A binder for this site on a dehydratase from Alphaproteobacteria had to cover a helical surface where aromatic and aliphatic side chains lay among charged and polar ones. The chemical problem was to shield the oily patches from water without stranding their polar neighbours. All structures were computed, and every effect on binding was a judgement from a predicted interface, not a measurement.

Target sequence: MRYFDDFDVGEEWPIDAAYEMTEEEIVAFAAKWDPQPFHINKEAASQSVYGTLTACGTHIQAVVLWLASRLPHETAVIGALGYDEVRFHRAAKLGDTLTLTIECIEKRPSGSKPDRGIVKNRHILANQDGETVFTQTTTLLIKRKV

Starting minibinder, 72 residues: GIEDIELDFDDFTDDPFEVEEAMPMGDDMILLKLRDEKGNYYLALSPYTEEDGVIKAKPPKYMMPLDPSEHQ

In the starting model, the binder presented Met23, Met25, Leu31, Lys33, Leu43 and Leu45 from its strands to a surface that included target Phe29, Trp33, Ala62, Leu65 and Trp66. Binder Glu21 and Asp28 formed salt bridges with target Lys32 and Arg70, and a loop near the binder's C-terminus reached target Tyr83. Each round edited the best design so far and was compared with it.

In round 1, the L45F variant was predicted to bind less strongly. Leu45, on the binder's fourth strand, had rested against target Leu65 and Trp66, whereas the phenylalanine variant could not be placed with confidence. A rigid ring may have fitted this spot less well than leucine. Leu45 was retained.

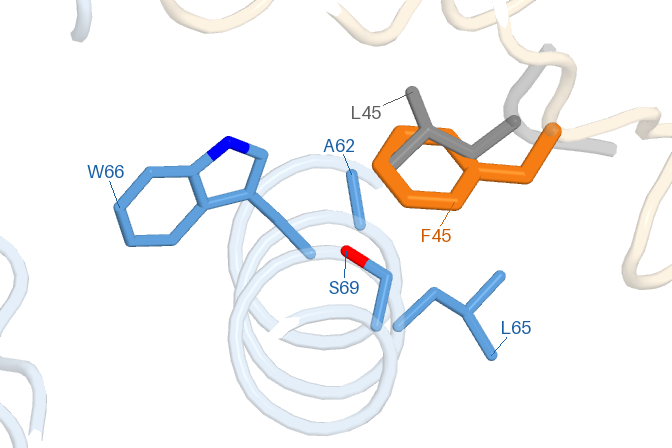
L45F beside target Leu65 and Trp66, with the old side chain in gray, the new one in orange and target residues in blue. Each close-up shows one of several predicted models, with close polar atoms joined by dashes; the description keeps to bonds found in a majority of the models.

In round 2, the computed outcome of K61H was flat for binding. Lys61, in a binder loop, had only grazed target Glu74, and histidine made a similarly faint contact with target Ser69. Neither appeared to contribute much in this design, and the edit was not kept.

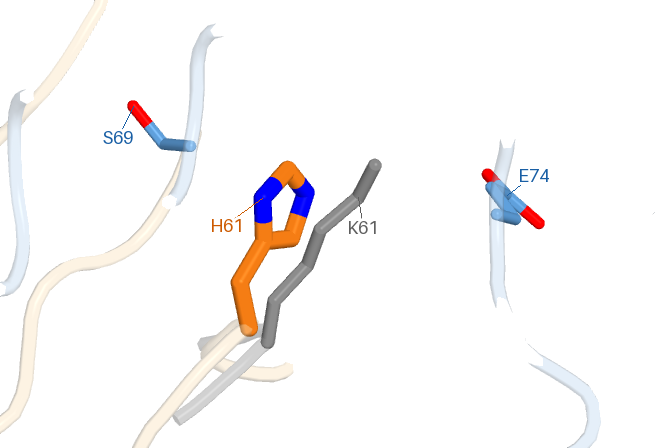
K61H with target Ser69 and Glu74.

In round 3, L43T appeared from the prediction to compromise binding severely. Leu43, on the binder's fourth strand, had lain across target Thr58, Gln61, Ala62 and Leu65, and no reliable pose emerged without it. Threonine, shorter and more polar, probably could not cover this stretch of helix. The leucine stayed.

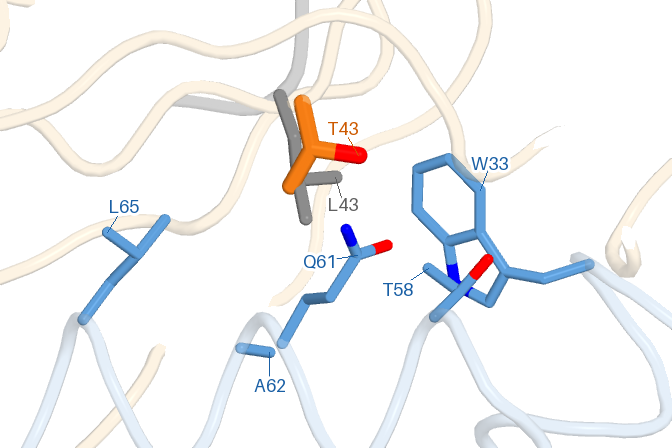
L43T facing target Thr58, Gln61, Ala62 and Leu65.

In round 4, D28S reduced predicted binding. Binder Asp28, in the loop between the second and third strands, had formed a salt bridge with target Arg70. Uncharged serine cannot supply that pairing, which may explain why the complex became uncertain. The edit was discarded.

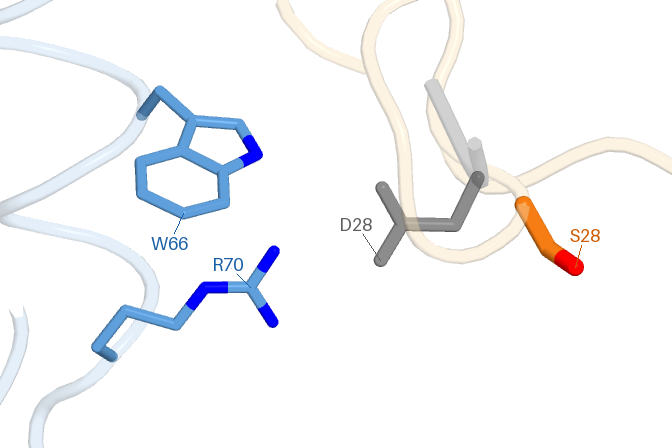
D28S near target Trp66 and Arg70.

In round 5, the M25F variant was modelled as a stronger binder. Met25, on the binder's second strand, had occupied a pocket lined by target Tyr19, Phe29, Ala62, Val63 and Trp66. Phenylalanine kept these contacts and also reached target His59, suggesting that its ring filled the aromatic pocket more completely. Nearby, binder Leu31 gained contact with target Trp33, while binder Met23 lost target Ala28. This became the best design so far.

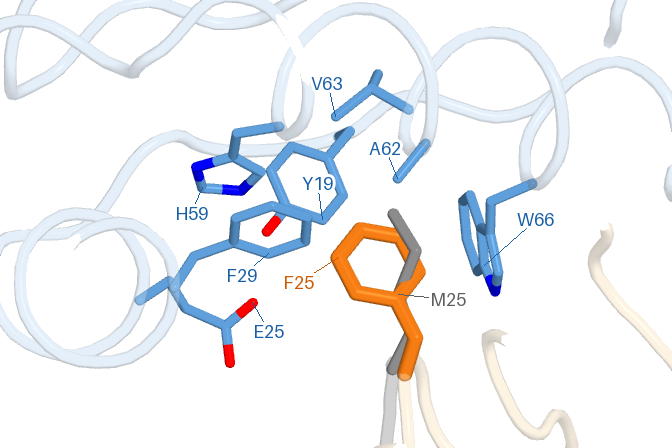
M25F among target Tyr19, Phe29, His59, Ala62, Val63 and Trp66.

In round 6, the variant combining F25W and K33F was expected to bind less strongly. Binder Trp25 hydrogen-bonded to target Glu25 but lost target His59, while binder Phe33, on the third strand, lay against target Trp33 as lysine had. The salt bridge to target Arg70 and the contact of binder Leu43 with target Trp33 both disappeared. The larger indole may have shifted the sheet, although the two edits could not be separated. Neither was kept.

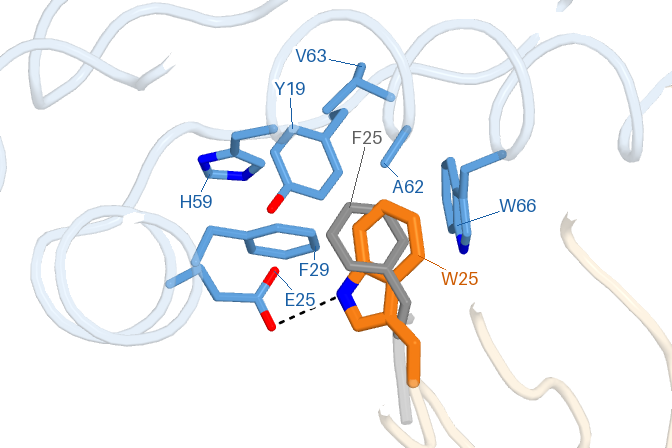
F25W with target Tyr19, Glu25, Phe29, His59 and Trp66.

In round 7, L66F with E70S was computed to be positive for binding. In the binder's C-terminal loop, Leu66 had scarcely reached target Gln61, whereas phenylalanine settled against target Trp33 and Thr58. Binder Glu70 had brushed target Thr58, and serine made no persistent contact. Binder His71 gained a hydrogen bond to target Asp34 and binder Gln72 met target Phe88, though binder Leu43 lost target Leu65. The ring plausibly anchored the loop, but the gain belonged to the pair, and both edits were carried forward.

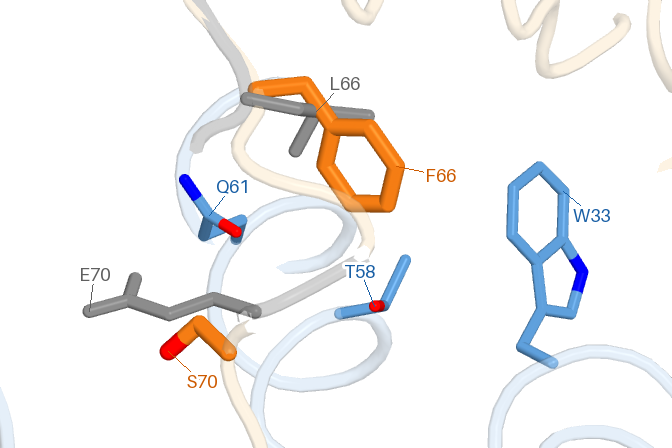
L66F and E70S with target Trp33, Thr58 and Gln61.

In round 8, D15V appeared neutral in the prediction. Neither aspartate nor valine at this binder loop position made lasting contact with the target, so removing the charge presumably mattered little to the interface. Asp15 remained.

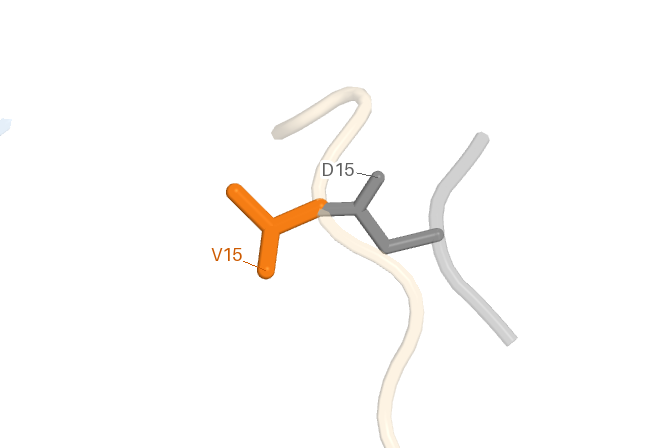
D15V, with no target residue close enough to be drawn.

In round 9, H71Y lowered the expected affinity. Histidine, near the binder's C-terminus, had touched and hydrogen-bonded to target Asp34. Tyrosine instead bonded to target Gln61 and leaned against target Phe88, which binder Gln72 no longer reached; binder Met64 also lost target Val64. The larger ring seemed to rearrange the tail at a cost that new contacts elsewhere did not repay. His71 was retained.

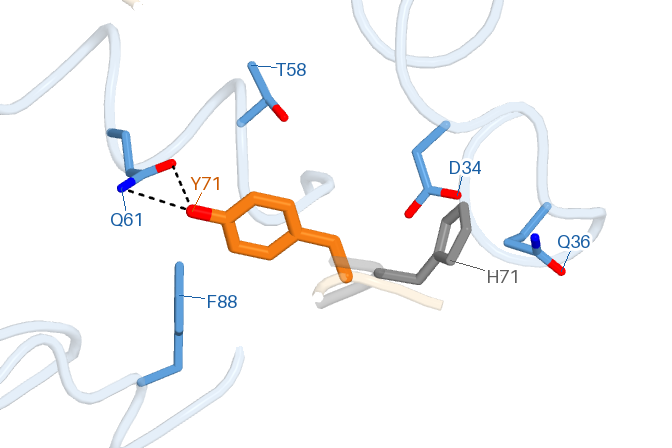
H71Y with target Asp34, Gln61 and Phe88.

In round 10, the variant carrying F25L and K61F was predicted to be a much weaker binder. Binder Leu25 stayed in the pocket but fell short of target His59 and Val63. Binder Lys61 had by then been touching target Ser69 and hydrogen-bonding to the backbone of target Leu71, whereas phenylalanine there held no stable contact. An underfilled pocket, a released loop or both could have been responsible, and both edits were dropped.

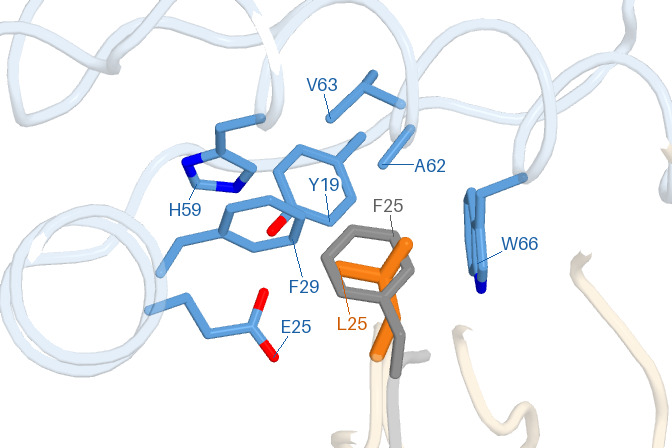
F25L among target Tyr19, Phe29, His59, Val63 and Trp66.

In round 11, the F66M variant probably bound less strongly, judging from the model. Binder Phe66 had covered target Trp33 and Thr58, but methionine only skimmed Thr58. The binder's loop also lost its hydrogen bonds to target Tyr83 and Asp34 and its contact with target Phe88. This single edit supported the idea that the ring steadied the surrounding loop, and Phe66 stayed.

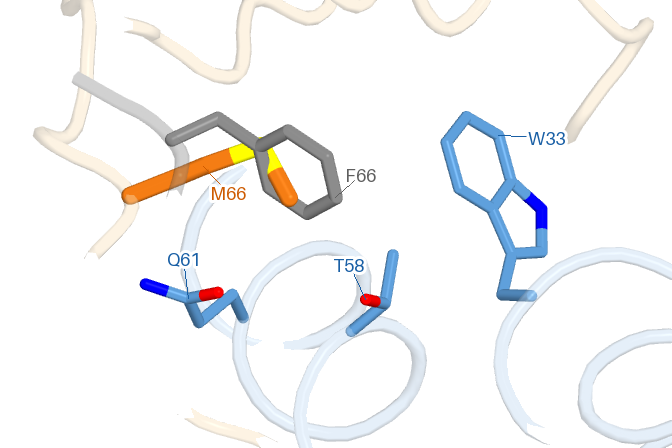
F66M beside target Trp33, Thr58 and Gln61.

In round 12, the computed outcome of F25Q with F66M was strongly negative for binding. The edits removed the binder's rings from the pocket at target Phe29 and from beside target Trp33, and no dependable pose remained. F66M alone had cost less, suggesting an added penalty for putting a polar amide in a largely nonpolar pocket. The pair was rejected.

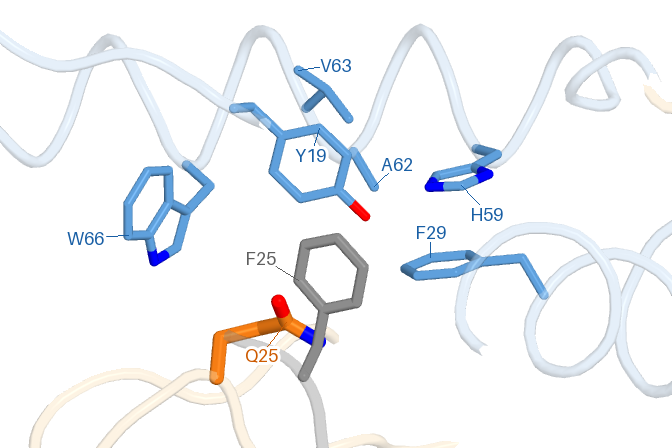
F25Q with target Tyr19, Phe29, His59, Ala62, Val63 and Trp66.

In round 13, M29V appeared, by computation, to compromise binding heavily. Met29, on the binder's third strand, had only marginal contact with target Trp66, Ser69 and Arg70, and valine still grazed Trp66. Further away, binder Met23 lost target Lys32 and Trp33, and binder Phe25 lost target His59. The local contacts did not explain so large an effect; branching close to the backbone may have distorted the adjacent turn. Valine was not adopted.

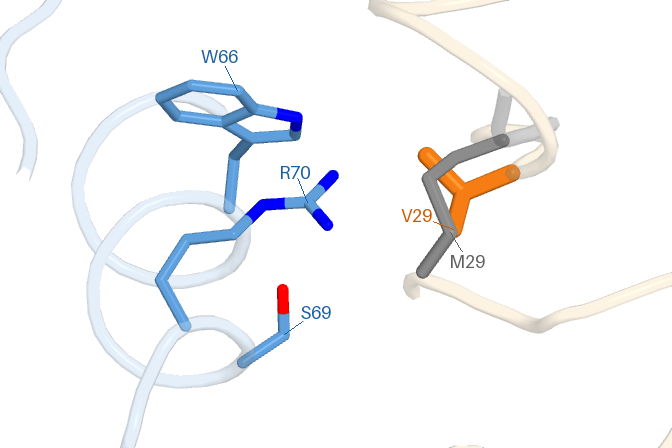
M29V near target Trp66, Ser69 and Arg70.

In round 14, L31K with L43Q sharply reduced predicted binding. On neighbouring binder strands, Leu31 had met target Phe29, Trp33 and Ala62, and Leu43 had met target Trp33, Thr58 and Gln61. The variant could not be positioned reliably. Burying a charge and an amide in this hydrophobic centre was probably costly, though the share of each was unknown. Both leucines were retained.

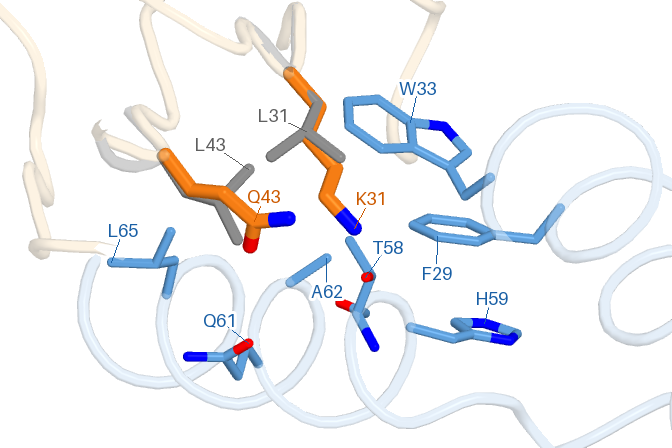
L31K and L43Q, laid onto the earlier design's pose, with target Phe29, Trp33, Thr58, Gln61 and Ala62.

In round 15, the variant with P16E and Y62T was computed to be a stronger binder. Binder loop position 16 had no regular target contact before or after. Binder Tyr62 had lain against target Leu65, Ala68 and His123; threonine gave up His123, added target Ser69 and hydrogen-bonded to the backbone of target Leu65. Binder Asp28 gained a hydrogen bond to target Trp66, while binder His71 lost target Asp34. A small hydroxyl-bearing side chain may have seated the loop better against the helix, but neither edit was tested alone. Both were carried forward.

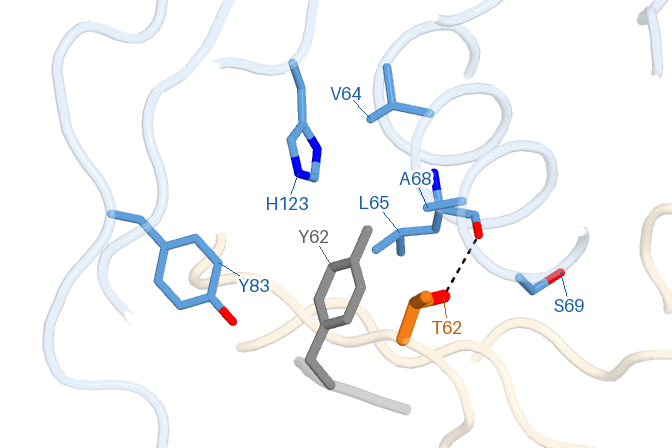
Y62T with target Leu65, Ala68, Ser69 and His123.

In round 16, the variant combining L45H and K61R was expected to bind far less strongly. Binder Leu45 had adjoined target Leu65 and Trp66, and binder Lys61 had by then formed a salt bridge with target Glu74. The model gave no trustworthy arrangement for the variant. Because arginine preserved the charge, the polar ring at position 45 was the likelier cause, in keeping with L45F, though this was not isolated. Neither edit was kept.

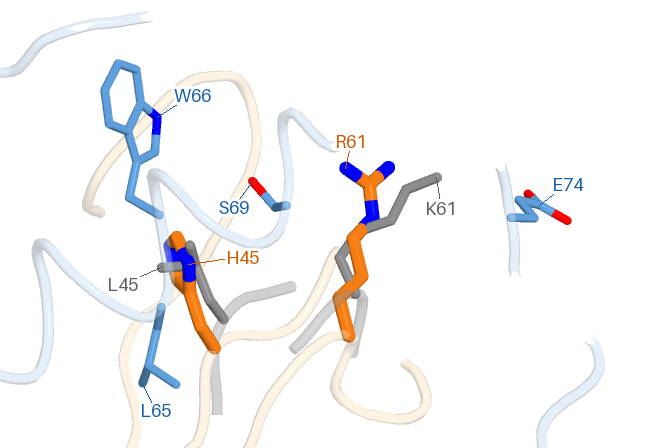
L45H and K61R with target Leu65, Trp66, Ser69 and Glu74.

In round 17, M29G was computed to be positive for binding. Glycine gave up binder Met29's faint contacts with target Trp66, Ser69 and Arg70. Binder Met23 regained target Lys32, and binder Lys61 gained target Ala68 and a hydrogen bond to the backbone of target His73, although hydrogen bonds to target Lys32 and Trp66 were lost. Taken with M29V, this suggested that backbone freedom beside the turn mattered more than side-chain contact. The edit was kept.

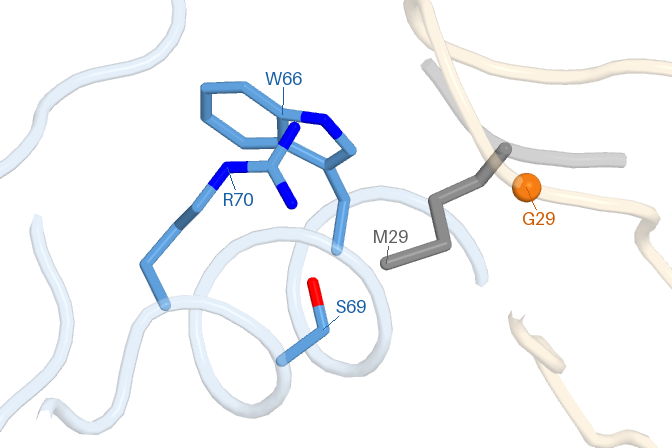
M29G near target Trp66, Ser69 and Arg70.

That variant was the best design overall. It carried P16E, M25F, M29G, Y62T, L66F and E70S, had a confidently modelled interface, and was predicted to bind far better than the start.

Final sequence: GIEDIELDFDDFTDDEFEVEEAMPFGDDGILLKLRDEKGNYYLALSPYTEEDGVIKAKPPKTMMPFDPSSHQ

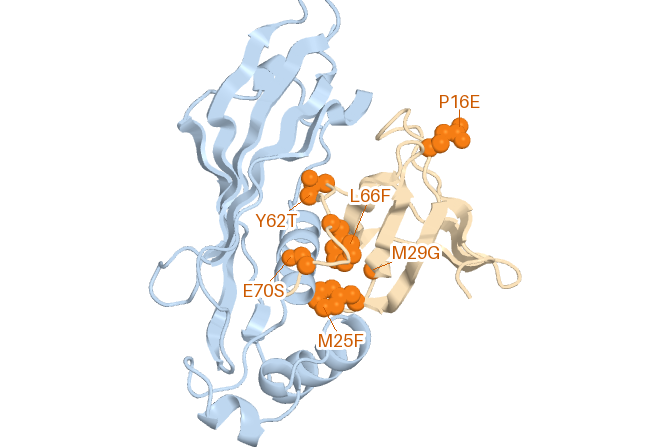
The final complex, with the target in pale blue, the binder in pale orange and side chains that differ from the start as orange spheres.

For this target, the predictions favored a hydrophobic centre with closely matched side chains. Phenylalanine at binder position 25 suited the pocket between target Tyr19, Phe29 and Trp66, and phenylalanine at binder position 66 suited target Trp33 and Thr58. Leucines at binder positions 31, 43 and 45 covered the helical face from target Phe29 and Trp33 to Leu65 and Trp66, flanked by binder Met23 and Met64. At the rim, the models favored binder Asp28 opposite target Arg70, histidine over tyrosine at binder position 71, and glycine at binder position 29. The support for binder Thr62 and Lys61 rested on paired edits and was less certain. The predictions argued against polar or charged groups in the centre, rings at binder position 45, valine at binder position 29, and giving up either phenylalanine.